Antibody substitutions against Phytophthora protein aardvark

The binder, an antibody Fv, covered a mostly helical surface of protein aardvark from Phytophthora, together with adjoining loops. All structures were modeled, and every effect on binding is an estimate untested by experiment.

Target sequence, possibly a single domain: MTETNRQRILDANGIDAVLSAMQAFPQHSGVQKRSCWALLTLAGSDLMCDNIAMRGGLGAIIAAMLNCPADEHVQHYGSWALVNLLSGTERLQNFARREGVQEIAQAAHACFPEHEGIQEKTLEILRLLG

Starting binder: VH: QVQLQESGPGLVAPSQSLSITCTVSGFSSIVNSDNWVRQPPGKGLEWLGMIVNLNITMYNSALKSRLSISKDNSKSQVFLKMNSLHTDDTARYYCARLESRGSEYWGQGTTLTVSS VL: DIVLTQSPASLSASVGETVTITCRASGNIESRLAWYQQKQGKSPQLLVYSASKLADGVPSRFSGSGSGTQYSLKINSLQPEDFGSYYCQHRYGNPATFGGGTKLEIK

This is the structural model for those sequences.
């Protein structure tokens, strides 16, 4: 059931709509947190992760985390989505290293030391990119 | 073995600005935050703000309009600036470095007196 | 902004007694709470983080507990070196704030 819903979103321009909203409202933490959540829920299979990445999703999540560094939902959902996107491919890991994702993960880790979810996901990012 | 030491002006007149420097020495984790906390005489602790890598800062909302935190990594220094000082800003000012897993290092603090 | 209310504001106890200090948050802080000890003339020292985890080097007679909006610091078998002030601090979002403090005096 969950995989079927992801396939429907792939078919219906859902990824492009989320990414367009992120690009149009880069400083709106409400838009960015809901968009990171949407990308996180879509990033449940290798197929969807590949599609999100091919449409510029990695760059969009990076931008969201850089634009909204004090919003813990953006940092939590963004870092979680990054874990999912980066877990499967060296190419995306190399892109993330070049785009400063290690420093972004370090900043989120330091900003929210008591947030268990952010702590876990940022450490995983640092492990994947180490 | 991280050590922090605050240095500041000691005495400042009202309406002027404060600048305090925190010098960090010793080996520290690269994942850390540098925090400023003050304590008025005989009163409790008040968190002022913090800075992490990428120069990302967070501030106490009540004081945000008057505060600026910055750092110079080449000198291992963190700076607190506070504008428009009042006598209520008289306090001992601490810097603290927080690392993961509950490791924290505090300076001894430096006293600021705001008096005409 | 989340407000922390500590009680009691001051407390007297004898060596060997068990004491409990409480910290109430104005909203759910999801166990993102630290406890600090400050001895007279000294900098604060972390005792507990994440509501219940002891910082390195802290004696096991200290313990933290609680969730949601209600948190406690317990000191079993009070020692002379335990007197001083105790502060809770949350890190649920911004700003991170301290409670008003509890002064613990040894009888």
């Amino acid at each position: 059931m969950t995989e079927t819903n992801r396939q429907r979103i792939l078919d219906a321009n859902g990824i492009d709509a989320v990414l367009s909203a992120m690009q149009a409202f880069p400083q709106h933490s409400g838009v960015q947190k809901r968009s990171c959540w949407a990308l996180l829920t879509l990033a449940g299979s290798d197929l969807m992760c590949d599609n999100i990445a091919m449409r510029g999703g990695l760059g969009a999540i990076i931008a969201a985390m850089l634009n909204c560094p004090a919003d813990e939902h953006v940092q939590h959902y963004g870092s979680w989505a990054l874990v999912n996107l980066l877990s499967g491919t060296e190419r995306l890991q190399n892109f993330a290293r070049r785009e400063g994702v290690q420093e972004i993960a370090q900043a989120a880790h330091a900003c929210f030391p008591e947030h268990e979810g952010i702590q876990e996901k940022t450490l995983e990012i640092l492990r994947l990119l180490g | 073995q991280v050590q922090l030491q605050e240095s500041g002006p000691g005495l400042v007149a009202p309406s002027q600005s404060l600048s305090i420097t925190c010098t960090v020495s010793g080996f520290s984790s690269i994942v850390n935050s540098d925090n400023w906390v003050r304590q008025p005489p005989g009163k409790g602790l008040e968190w002022l703000g913090m800075i992490v890598n990428l120069n990302i800062t967070m501030y106490n909302s009540a004081l945000k309009s008057r505060l600026s935190i910055s750092k110079d990594n080449s000198k291992s220094q963190v700076f607190l600036k506070m504008n428009s000082l009042h006598t209520d800003d008289t306090a001992r000012y601490y810097c603290a470095r927080l690392e993961s897993r509950g490791s924290e290092y505090w300076g001894q603090g430096t006293t600021l007196t705001v008096s005409s | 902004d989340i407000v922390l209310t500590q009680s009691p504001a001051s407390l007297s106890a004898s060596v060997g007694e068990t004491v409990t200090i409480t910290c109430r948050a104005s909203g759910n802080i999801e166990s993102r709470l630290a406890w600090y000890q400050q001895k007279q003339g000294k900098s604060p020292q972390l005792l507990v983080y994440s509501a219940s985890k002891l910082a390195d080097g802290v004696p096991s007679r200290f313990s933290g507990s609680g969730s949601g909006t209600q948190y406690s610091l317990k000191i079993n078998s009070l020692q002379p070196e335990d007197f001083g002030s105790y502060y809770c601090q949350h890190r649920y979002g911004n700003p991170a704030t301290f409670g008003g403090g509890t002064k613990l005096e040894i009888k």

Numbering is sequential along each chain. Binder residues carry VH or VL, and unlabeled residues belong to the target. VH CDR-H1 and CDR-H2 lay along the helix spanning E103 to C111, with CDR-H2 also reaching P69 and A70. VL met E72 and the loop bearing E114 and H115. Each candidate was built on and compared with the baseline, the best design up to that point.

The first candidate, VL N94P in CDR-L3, sent predicted binding sharply downward. The asparagine had no stable contact, whereas the proline rested against C111 and F112. VL E30 also came near the like-charged E72, but these contacts did not clearly explain so large a loss.

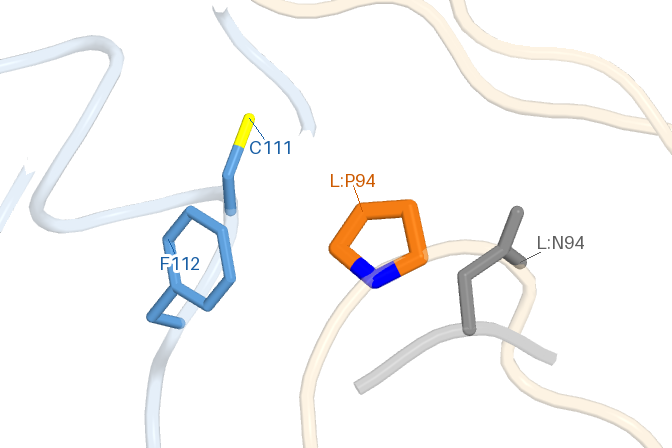
VL N94P beside C111 and F112, with the old side chain gray, the new one orange and target residues blue. Dashes in these pictures mark polar contacts in a single prediction; some don't hold up in repeat predictions, and the text doesn't count them.

VH V31Y with VH S33W, both in CDR-H1, left the modeled hold on the target much looser. VH V31 had lain against Q106, H109 and A110, while VH S33 grazed A110. The candidate had no reliable placement, possibly because two large rings crowded the helix.

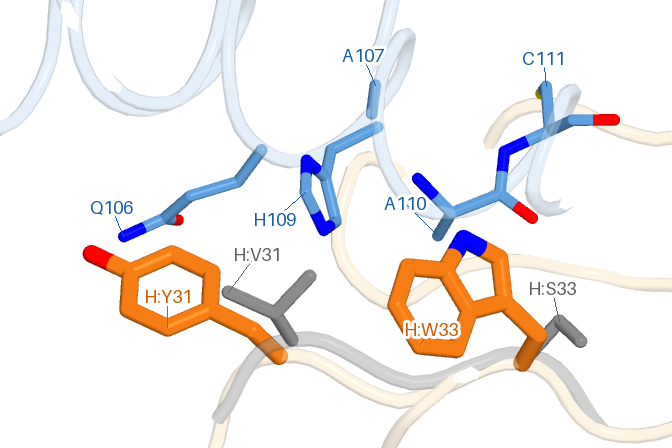
VH V31Y and S33W laid onto the baseline pose, near Q106, H109 and A110.

Introduced together, VH V31Y and the CDR-H2 substitution VH V52P greatly impaired predicted binding. VH V52 had covered A107, A110 and C111, next to the VH V31 site. No dependable pose emerged. Tyrosine bulk or a proline-constrained backbone could have been responsible.

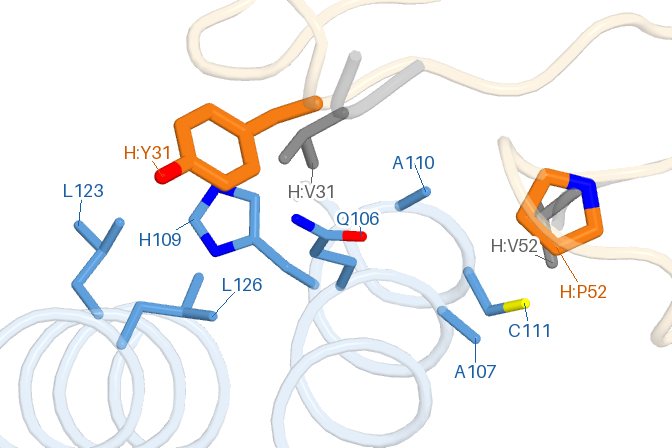
VH V31Y and V52P by Q106, A107, H109, A110 and C111.

VL Y49K, in the framework, was a heavy loser in the predictions. The tyrosine had only brushed E114, and although lysine might complement that acid, the complex could not be placed with confidence. So light a contact did not explain the loss; the ring may have supported neighboring loops.

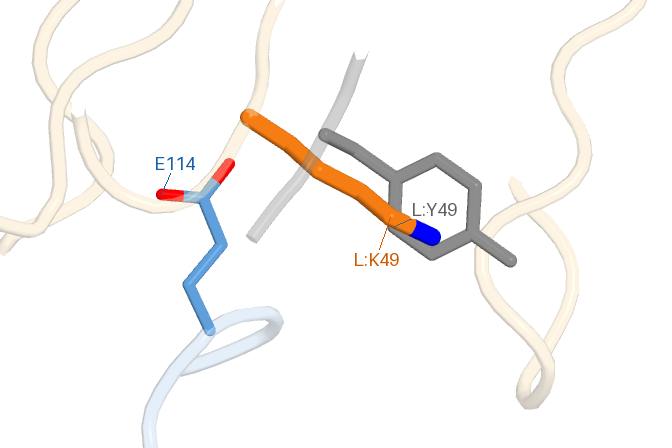
VL Y49K near E114.

For VH N53A in CDR-H2, predicted binding moved upward. The asparagine had hydrogen-bonded to the backbone of E103 and A107 and leaned on Q106 and A107. Alanine kept only the packing, and VL E30 approached E72. A methyl group may have fitted the helix more easily than an amide that had to shed water. This candidate became the baseline.

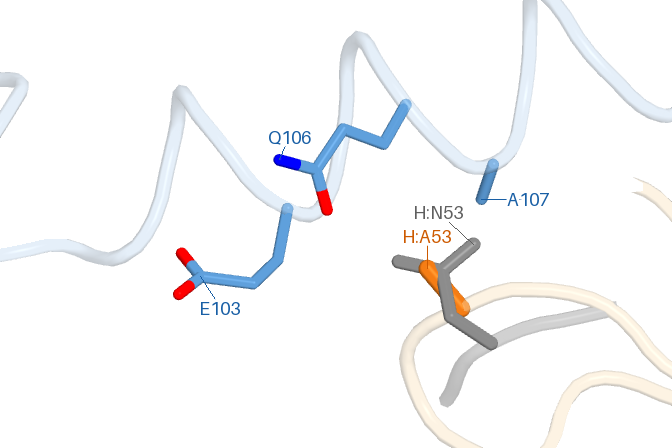
VH N53A against E103, Q106 and A107.

VH V31D with VH N32S loosened the predicted hold. Aspartate retained valine's contacts with Q106 and H109 and added a hydrogen bond to H109, while serine skimmed A110 as asparagine had. The cost of partly burying a charge may have outweighed the new bond, though neither substitution was tested alone.

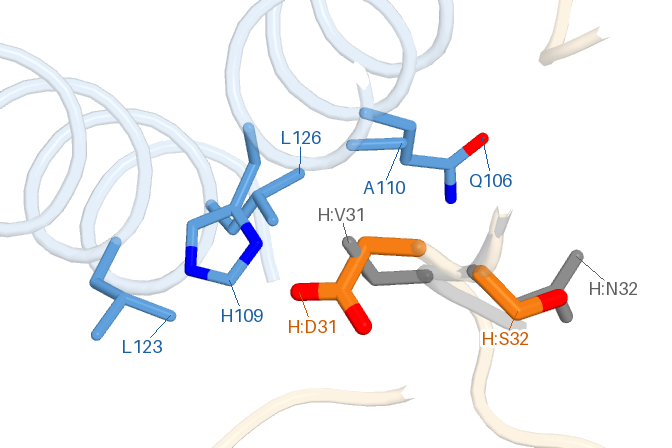
VH V31D and N32S near Q106, H109 and A110.

Pairing VH L54I in CDR-H2 with VL R32V in CDR-L1 severely impaired modeled binding. The leucine had packed against E103 and I104; the arginine had formed a salt bridge with E72 and touched E114 and H115. The pose became uncertain. Losing a positive charge among acids was a plausible cause, but isoleucine's different branching could also have mattered.

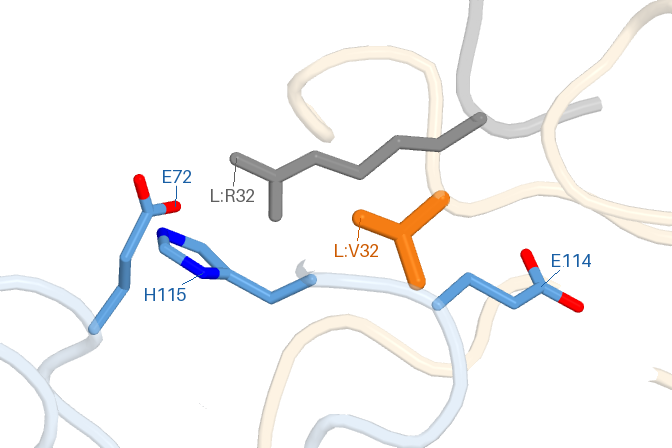
VL R32V near E72, E114 and H115.

VL R32W with VL Y92F in CDR-L3 lost by a wide margin in the predictions. VL Y92 had made no lasting contact, and the candidate found no trustworthy pose. Tryptophan offered ample surface but no charge for E72, which may have been the problem.

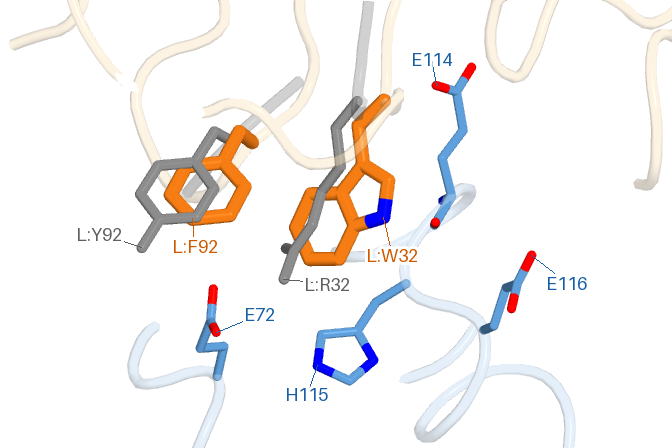
VL R32W and Y92F near E72, E114, H115 and E116.

With VH A53W and the CDR-H3 substitution VH R101N, predicted binding fell steeply. The alanine had sat against Q106 and A107, and the arginine had no consistent partner. No reliable complex was obtained. The rigid indole may have been too large, although the pair also removed a positive charge facing an acidic target.

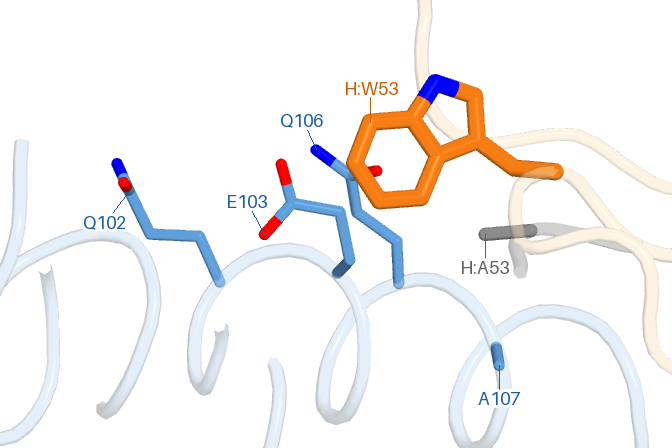
VH A53W laid onto the baseline pose, by Q102, E103, Q106 and A107.

VH A53M left the predicted hold about as it was. Methionine touched E103 and Q106 instead of Q106 and A107. Elsewhere, VH M58 reached F112, VH R101 met P113 and formed a salt bridge with E116, and VL E30 moved away from E72. A flexible side chain seemed tolerable here, but the added contacts brought no clear gain, so alanine stayed.

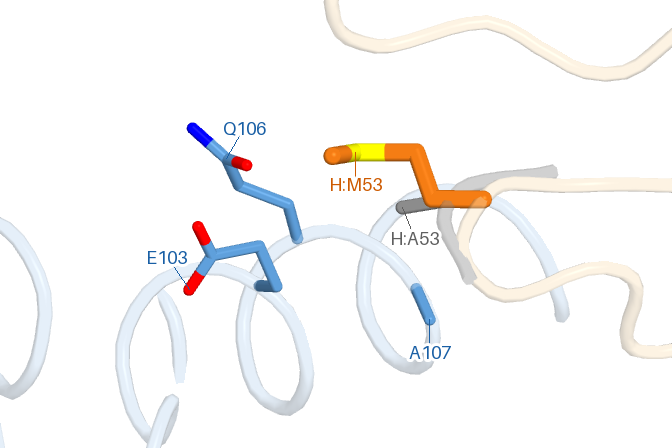
VH A53M beside E103, Q106 and A107.

When introduced together, VL R32N and VL Y92L strongly impaired predicted binding. Asparagine lost the E72 salt bridge and only grazed E114 and H115. Leucine reached E72, which tyrosine had not steadily done, but could not offset its charge. Every replacement of VL R32 had fared badly, suggesting that the arginine mattered, although each came with another substitution.

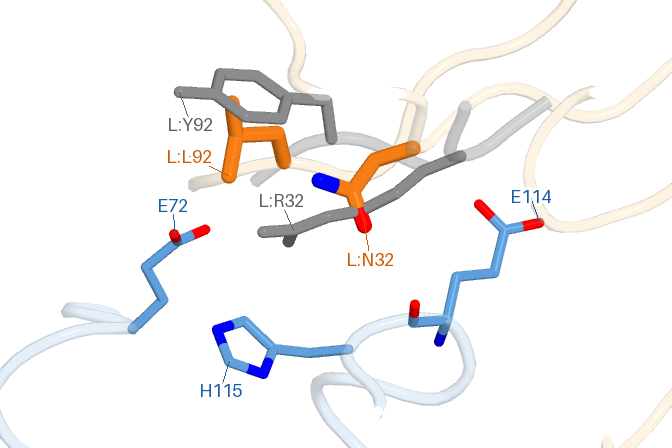
VL R32N and Y92L near E72, E114 and H115.

VH M58F in CDR-H2 with VL N94P was a winner for predicted binding. Phenylalanine kept methionine's contacts with A70 and C111 and added P69. Proline again met C111 and F112, and VH A53 gained E103. The two rings plausibly covered this nonpolar patch together. Since the proline alone had done poorly in the starting design, its value seemed to depend on context, whether VH F58, VH A53 or both. The pair entered the baseline.

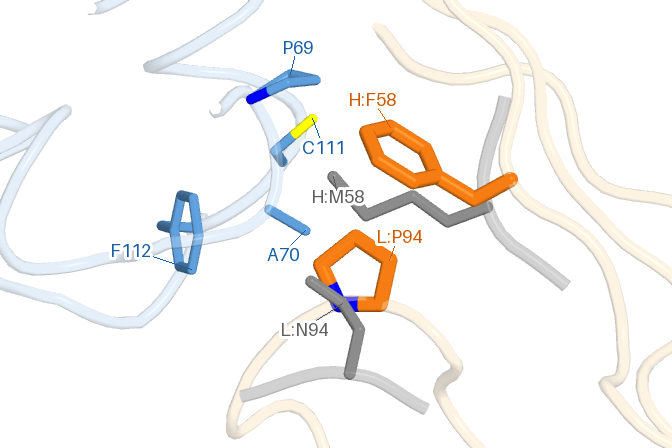
VH M58F and VL N94P around P69, A70, C111 and F112.

For VH V31I with VH E104D in CDR-H3, the predicted direction was upward. Isoleucine kept Q106 and H109 and extended to L126, while neither acid at VH 104 made steady contact. VH L98 gained P113, VH R101 gained P113 and E114, and a VL L33 backbone hydrogen bond to E114 disappeared. Longer nonpolar reach may have helped, but so might a shift in CDR-H3. Both substitutions were carried forward.

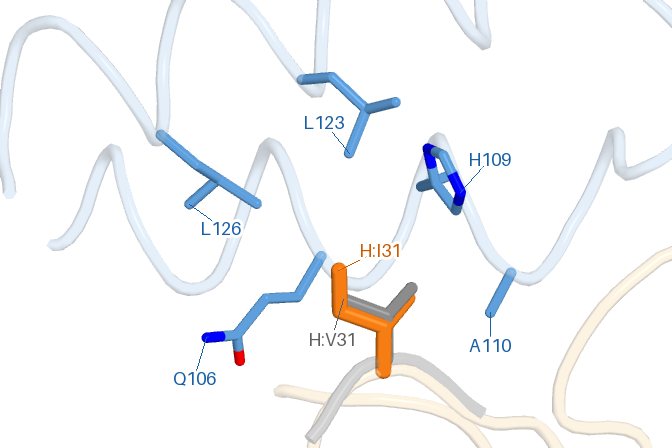
VH V31I among Q106, H109, A110, L123 and L126.

VH L54A made the modeled hold far looser. Alanine lost leucine's packing against E103 and I104, and the neighboring VH A53 lost E103, Q106 and A107, although VH I31 picked up A110. Leucine had probably anchored this end of CDR-H2, and it was retained.

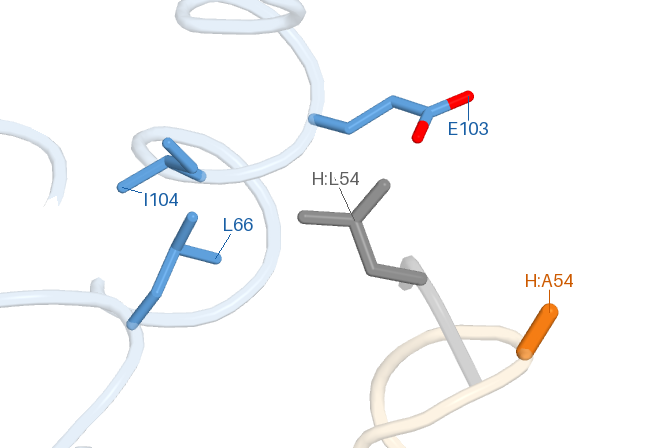
VH L54A near L66, E103 and I104.

The best design carried VH V31I, N53A, M58F and E104D with VL N94P. It had a confidently modeled interface and was predicted to bind far better than the start.

Final sequence: VH: QVQLQESGPGLVAPSQSLSITCTVSGFSSIINSDNWVRQPPGKGLEWLGMIVALNITFYNSALKSRLSISKDNSKSQVFLKMNSLHTDDTARYYCARLESRGSDYWGQGTTLTVSS VL: DIVLTQSPASLSASVGETVTITCRASGNIESRLAWYQQKQGKSPQLLVYSASKLADGVPSRFSGSGSGTQYSLKINSLQPEDFGSYYCQHRYGPPATFGGGTKLEIK

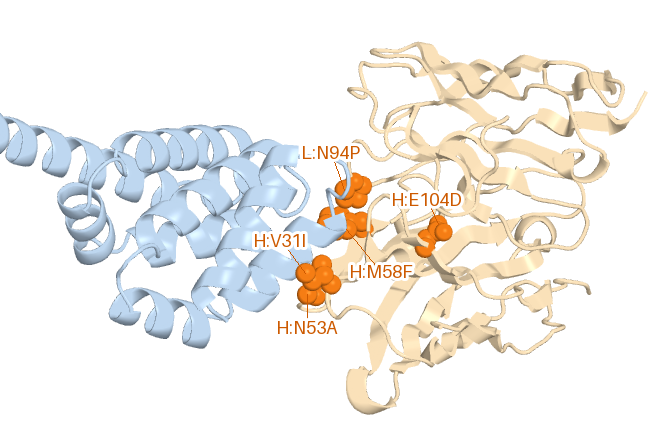
The final complex, with the target pale blue, the binder pale orange and substituted side chains as orange spheres.

The predictions favored closely fitted nonpolar side chains along the target helix: isoleucine at VH 31 toward H109 and L126, alanine at VH 53 with methionine tolerated, and leucine at VH 54 against E103 and I104. VH M50, V52 and I56 remained as supporting contacts. The patch of P69, A70, C111 and F112 suited VH F58 and VL P94 as a pair. On the acidic side, the best model placed arginines at VL 32, VL 91 and VH 101 opposite E72, E114 and E116, respectively, with VL S50 hydrogen-bonding to E114.

The predictions disfavored shortening VH L54, putting lysine in place of VL Y49, and adding VL P94 alone to the starting design. Paired substitutions also argued, less directly, against large aromatics at VH 31, 33 or 53, an acid at VH 31, proline at VH 52, and losing the charge at VL 32.